# Designing a minibinder against QueH

How can a small protein hold on to a surface that mixes greasy side chains with arginines, lysines and glutamates? Nonpolar groups benefit from being covered, while charges need water or a partner. That was the problem posed by this site on the epoxyqueuosine reductase QueH from Acinetobacter baylyi.

The target sequence: MSKPRIKLKLPDNADKLLLHSCCAPCSGEVMETLLYSGIDYSIFFYNPNIHPVKEYLIRKEENIRFAEKHNIPFIDCDYDTDNWFERAKGMENEPEKGIRCTMCFDMRFERAALYAYENGFKVFSSSLGISRWKNMEQINDCGIRAASHYPDIHYWDYNWRKNGGATRMLEISKREEFYQQEYCGCVYSLRDTNRWRMSQGRDRIQLGVKFYSASDPD

The starting 68-residue minibinder: MKKYTKKQREQAEEAYELIKKNVRPNFLPTHPIKTPDDALEKLYGPDDPSDNEEFVETFLKLLKEEAK

Predicted structure:
């Protein structure tokens, strides 16, 4: 059983938070801890990194239903995958948590920081760092860098895993029956996950026959 | 060099074997936990030891439920 929550306060005496969210299983704990803390916030959903579009829609709809359950505003950004792929050129074979993932976080947090600046949010953060499978320092560096482009914008680098957060993430995800993603999100992560699954005698992830067939020639 | 207890190594080995069979429900990355040592680092490498122990117990429980 997880530790009880503690109440958090936003840095810089900010009155509201912009929270970048990717997948509901990671964000559920962050969203509930913010509610417990009495913090006003909005969900910022900008994830052109999620492929194919079927997976993107599933993850978006899960975020929407949980945000609606709690009366949390949901900001639905565009799905500009062409721009993501343009920035990913030359990085197709980079390892997870490498330079492609830095680009991916940069792209998303640059957009979150711009939205915060234009819309009266002084603080933004992300649920991405709650996952033990991601590099929290890498994520925080990208968030801090994105915030540095604007005056008075702060990336809140709170460690969402601590005080029982990582455990509550798992418990909330089970309780809410969230869709459990099977790969980070991008086509290159999907390729590498399928290679690993097949090396363990498991079937490939079955989301889109055309898309997966193109990604598995080897 | 980190030092892990026998219990932690046994739990990491158990997690490793279960992860080889399935990737749900725990947002397992694309990235391979290729050895028990990889599992050990992912489960017990970060933060507060009491948070890690609680997480690992819950994580193993969920993996076992998926592994039928």
């Amino acid at each position: 059983m997880s530790k009880p929550r503690i109440k958090l306060k936003l840095p810089d005496n900010a009155d509201k938070l912009l929270l970048h969210s990717c997948c509901a299983p990671c964000s559920g704990e962050v969203m509930e801890t913010l509610l417990y803390s009495g913090i006003d916030y909005s969900i910022f959903f900008y994830n052109p990194n999620i492929h194919p579009v079927k997976e993107y829609l599933i993850r978006k709809e899960e975020n929407i239903r949980f945000a609606e359950k709690h009366n949390i505003p949901f900001i639905d950004c565009d799905y500009d995958t062409d721009n993501w792929f343009e920035r990913a050129k030359g990085m197709e074979n980079e390892p997870e948590k490498g330079i492609r993932c830095t680009m991916c976080f940069d792209m998303r947090f640059e957009r979150a920081a711009l939205y915060a600046y234009e819309n009266g949010f002084k603080v933004f953060s992300s649920s991405l760092g709650i996952s033990r499978w991601k590099n929290m320092e890498q994520i925080n560096d990208c968030g801090i860098r994105a915030a540095s482009h604007y005056p008075d914008i702060h990336y809140w680098d709170y460690n969402w895993r601590k005080n029982g957060g990582a455990t509550r993430m798992l418990e909330i995800s089970k309780r809410e029956e969230f869709y459990q993603q099977e790969y980070c999100g991008c086509v290159y992560s999907l390729r590498d996950t399928n290679r690993w699954r097949m090396s363990q005698g498991r079937d490939r992830i079955q989301l889109g026959v055309k898309f997966y067939s193109a990604s598995d020639p080897d | 060099m980190k030092k892990y207890t026998k219990k932690q190594r046994e739990q990491a080995e158990e997690a490793y074997e279960l992860i080889k069979k399935n990737v749900r429900p725990n947002f397992l990355p694309t990235h391979p936990i290729k050895t028990p040592d990889d599992a050990l680092e992912k489960l017990y490498g970060p933060d507060d030891p009491s948070d890690n122990e609680e997480f690992v117990e819950t994580f193993l429980k969920l993996l076992k439920e998926e592994a039928k």

Every structure and binding verdict here was predicted by computation, and none was measured. In the starting model, a binder loop lay across target W133 and W196, while the binder's third helix ran along target T167 and L170. Each trial added mutations to the baseline, the best design up to that point.

Trial 1. N22H+D51H lowered predicted affinity. In the binder's third helix, D51 had paired with target K3 and hydrogen-bonded to the backbone of target N163 and G164; histidine only grazed target R132. Loop residue H22 stayed beside target R202. Losing the carboxylate plausibly hurt, although the whole binder also shifted.

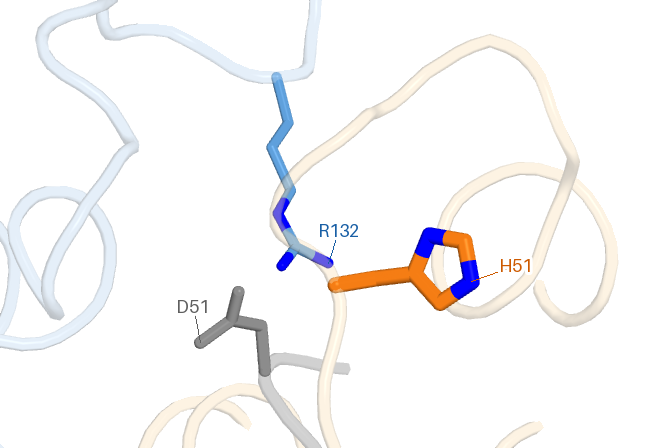
D51H near target R132, with the old binder overlaid on the new pose, the old side chain gray, the new one orange and the target's residues blue. Throughout, dashed lines are the polar contacts of just the one model drawn; the discussion ignores those that don't recur across predictions.

Trial 2. F27G+P32H+I33V, all in the binder loop, was predicted to be harmless. Glycine gave up packing against target M169 and Q181, H32 traded target W196 for E96 and W133, and V33 stayed on target W133. The binder moved, and its new contacts may have offset the losses.

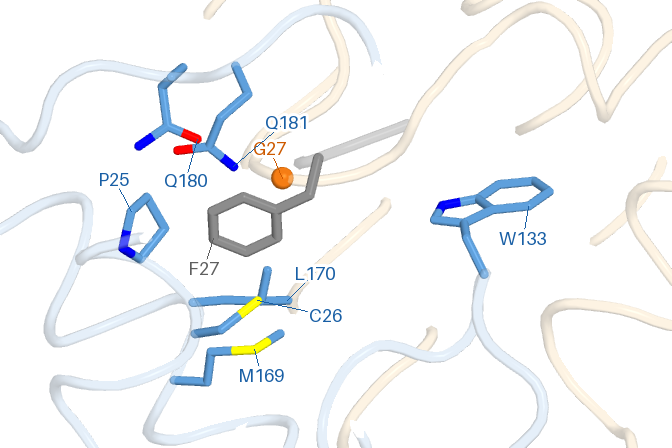
F27G among target W133, M169, Q180 and Q181.

Trial 3. K20W+E65Q made a poorer predicted binder. Tryptophan in the first helix added packing against target W196, but glutamine in the third reduced a salt bridge with target K174 to a hydrogen bond. The repositioned loop also lost contacts with target W133, so either loss could have mattered.

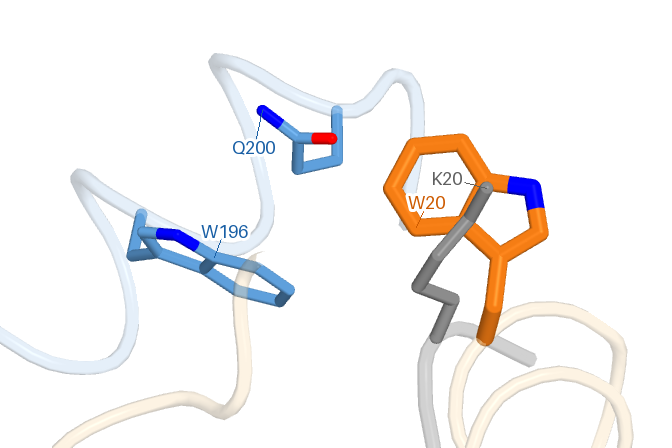
K20W beside target W196 and Q200.

Trial 4. With N22A+F27G+L28V, predicted affinity rose slightly, and this became the baseline. Binder A22 met target R202 through a backbone hydrogen bond instead of packing. G27 and V28 only brushed target W133, which their larger predecessors had engaged. These thinner loop contacts did not explain the gain.

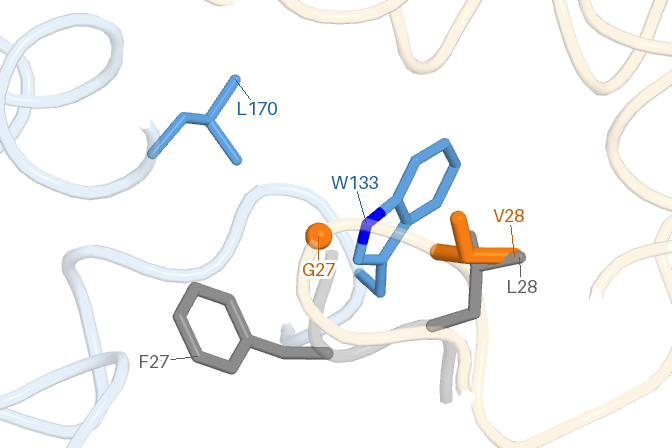
F27G+L28V near target W133 and L170, with the old binder overlaid on the new pose.

Trial 5. A22D+S50E+L62Q left predicted affinity about level and was set aside. Binder D22 formed salt bridges with target R197 and R202 but approached the like charge of target E182. In the third helix, Q62 added a hydrogen bond to the backbone of target L170, while E50 lost one to target K3.

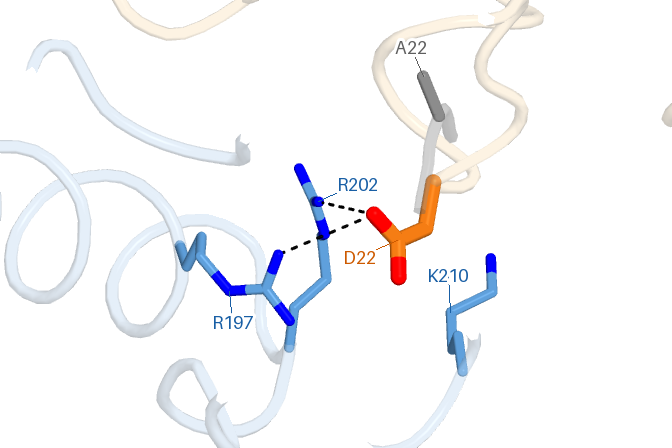
A22D with target R197, R202 and K210.

Trial 6. V23S+H31E was predicted to be harmless. Binder position 23 remained marginal to the interface, and position 31 moved from target E96 to W133, perhaps because two carboxylates make poor neighbours. The baseline stood.

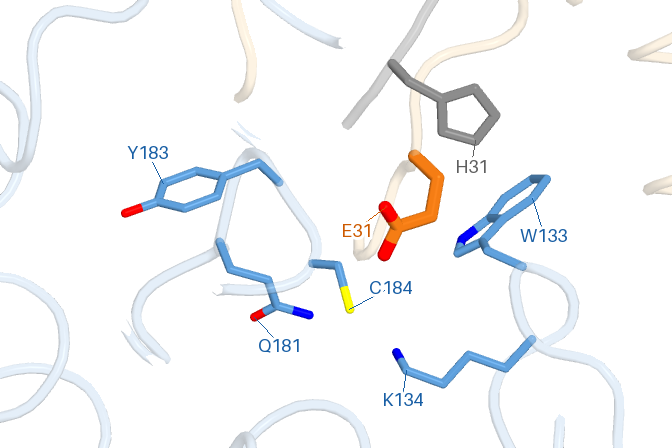
H31E near target W133, K134 and Y183, with the old binder overlaid on the new pose.

Trial 7. A22D+P32E+L62Q gave a slightly better predicted binder and was carried forward. Binder D22 again bridged target R197 and R202, and Q62 kept leucine's packing while hydrogen-bonding to the backbone of target L170. E32 left target W196 to pair with target K97, despite acidic E96 nearby. Comparison with trial 5 hinted at a benefit from P32E, though S50E was absent too.

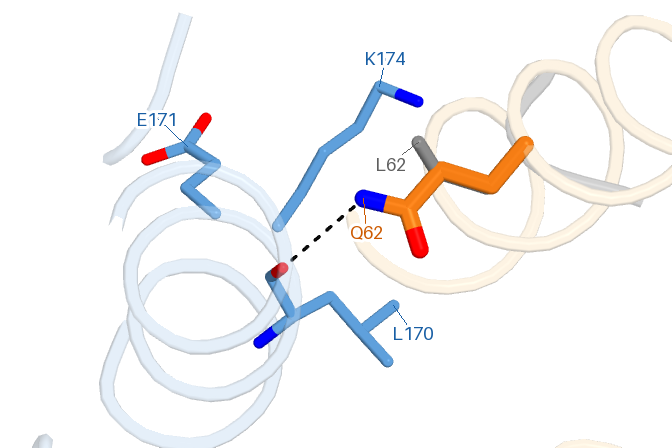
L62Q alongside target L170, E171 and K174.

Trial 8. Predicted affinity fell with I19L+D22R+F55Y. Binder L19 stayed peripheral, and Y55 preserved phenylalanine's contacts with target R132, A166 and L170. The charge reversal was the likeliest cause, since it erased the salt bridges to target R197 and R202 and brought another arginine to a basic patch.

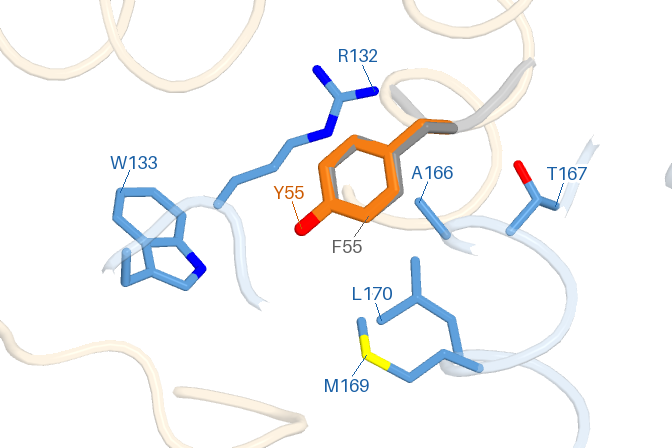
F55Y among target R132, A166, T167 and L170.

Trial 9. R24Q+P49D+N52E made little difference to predicted affinity and was not kept. Binder Q24 settled against target Q180 and E182, D49 gained a salt bridge to target K162, and E52 turned a hydrogen bond with target R132 into another. Loop contacts with target W133 and W196 were lost, however, and exposed ion pairs often barely repay the cost of shedding water.

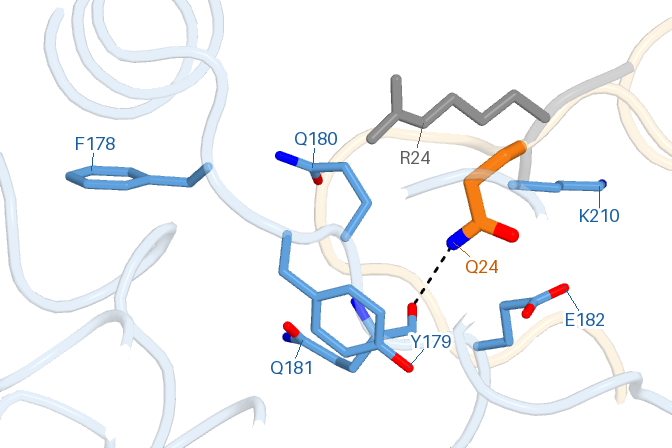
R24Q near target Q180, Q181 and E182.

Trial 10. H31V+E54S was predicted to be harmless, leaving the baseline in place. In the loop, V31 kept target D192 but let go of W196. In the third helix, S54 exchanged contacts with target M1 and S2 for a hydrogen bond to target T167, suggesting that its reach to the amino terminus was dispensable.

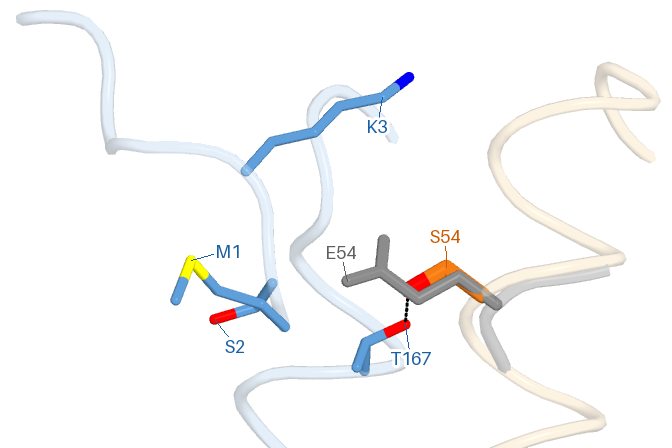
E54S with target M1, S2, K3 and T167.

Trial 11. D38E+S50E increased predicted affinity and became the baseline. Binder position 38, in the second helix, had no lasting target contact before or after, and position 50 still only skimmed target K3. Elsewhere, binder V28 gained packing against target L170, and T30 against target W133. The mutated residues' own contacts offered no explanation.

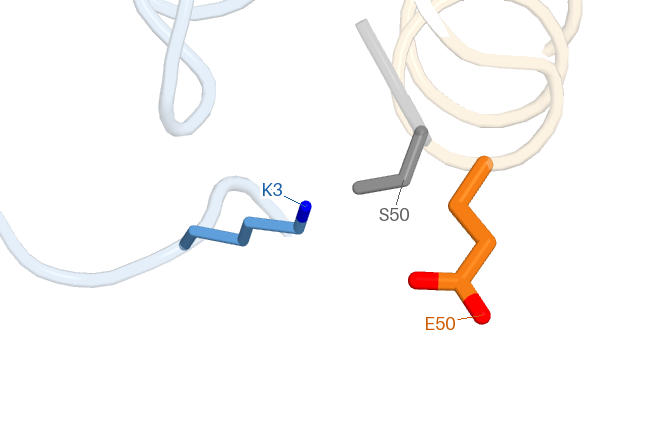
S50E near target K3.

Trial 12. D22N+V28L+Q62I was predicted to be harmful. Neutral N22 kept hydrogen bonds to target R197 and R202 but lost the charge pairing. L28 moved from target L170 to S131 and W133, and I62 lacked the amide that had bonded to the target backbone. Any of the three could have contributed.

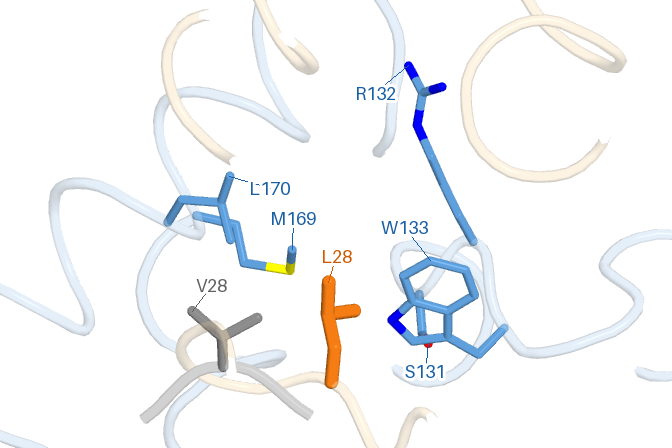
V28L near target S131, W133 and L170, with the old binder overlaid on the new pose.

Trial 13. Predicted affinity held roughly steady with V28I+H31Y+K42L. Binder I28 still covered target L170, and Y31 kept histidine's packing partners while adding a hydrogen bond to target K134. In the second helix, L42 removed a positive charge near target K97 and stayed against target W133. These looked like equivalent arrangements, and the baseline was retained.

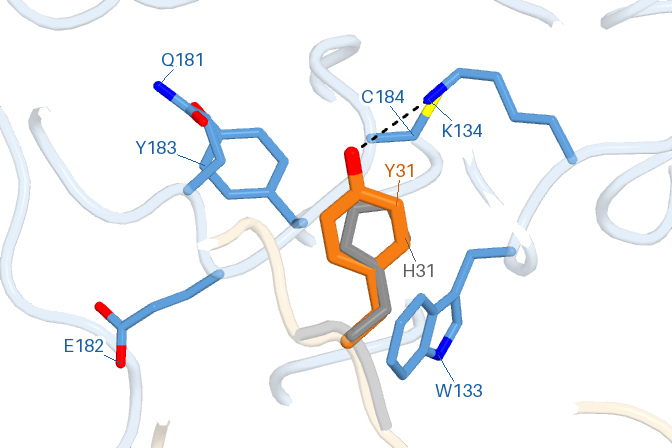
H31Y among target W133, K134, E182 and Y183.

Trial 14. I33Y+L43Y+F55D made a far poorer predicted binder, which could not be placed reliably on the target. Binder I33 had rested on target W133, L43 had scarcely reached target R132, and F55 had nestled against target R132, A166 and L170. Putting a carboxylate on that largely nonpolar surface was probably costly, although the two bulky tyrosines could not be excluded.

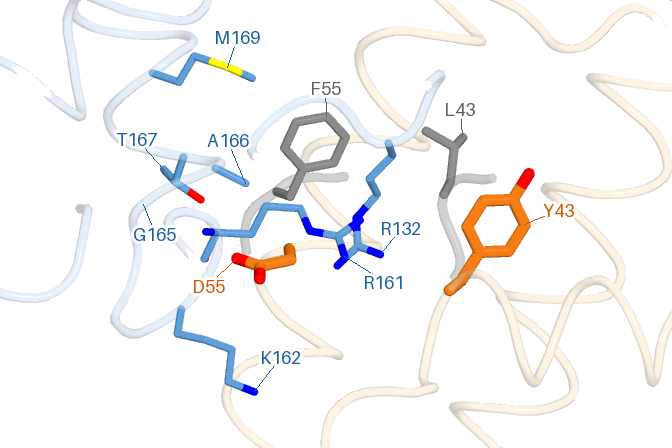
F55D+L43Y with target R132, R161, A166 and T167.

Trial 15. With R24H+K34V+N52Y, predicted affinity decreased sharply. Binder H24 replaced like-charge proximity to target R197 and R202 with hydrogen bonds, V34 stayed on target W196, and Y52 swapped a hydrogen bond to target R132 for packing. Those changes hardly explained so large a drop. The binder also shifted, taking V28 off target L170 and T30 off target W133 and Q181, which may have mattered more.

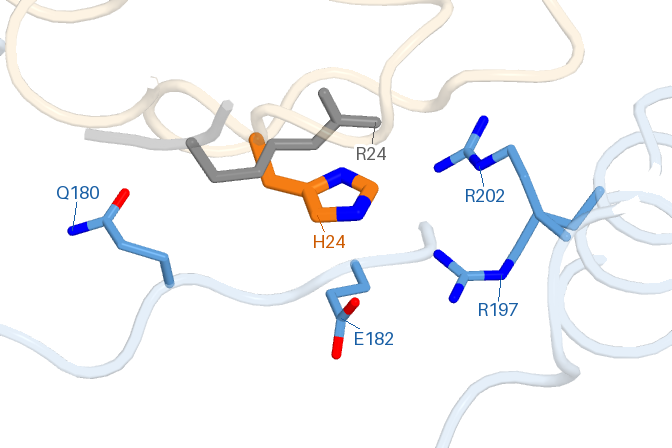
R24H amid target Q180, E182, R197 and R202.

Trial 16. R24E+P25V+H31S lowered predicted affinity. Binder E24 found no salt bridge with the nearby target arginines, and V25 lost proline's backbone hydrogen bond to target Q180. Small S31 left target W133, E182, Y183 and C184 for D192. Binder V28 and T30 lost the same contacts as in trial 15, again suggesting an unseated loop.

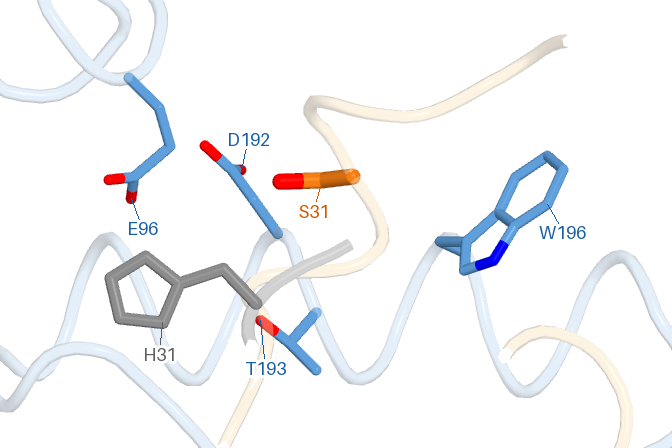
H31S near target E96, D192, T193 and W196, with the old binder overlaid on the new pose.

The best design was therefore that of trial 11, a far better predicted binder than the start, with a confidently modelled interface. It carried N22D+F27G+L28V+P32E+D38E+S50E+L62Q.

Its sequence: MKKYTKKQREQAEEAYELIKKDVRPNGVPTHEIKTPDEALEKLYGPDDPEDNEEFVETFLKQLKEEAK

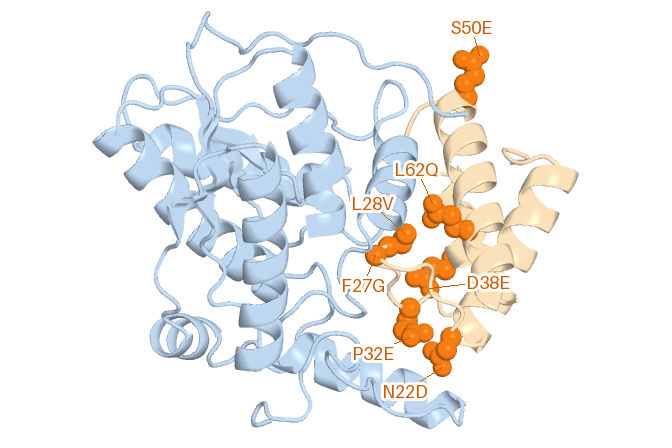
The final complex, with the target pale blue, the binder pale orange and the side chains that differ from the start as orange spheres.

So what did this target want? The predictions favored nonpolar packing bordered by acidic side chains, though no mutation was tested alone. Binder F55, T58 and F59 covered the surface around target L170, where Q62 supplied both packing and a hydrogen bond. In the loop, V28 met target L170, while T30, H31 and I33 gathered around target W133. In that arrangement, valine or isoleucine suited binder position 28, and histidine or tyrosine suited 31.

Around this core, binder D22 and E32 paired with target R197 and R202, D47 with target R132 and R161, D51 with target K3, and E65 with target K174. Extra salt bridges did not guarantee higher predicted affinity. The predictions argued against combinations that removed the acid at binder position 22, 51 or 65, put a charge in place of the aromatic ring at 55, or pulled the settled loop away from target W133 and Q181.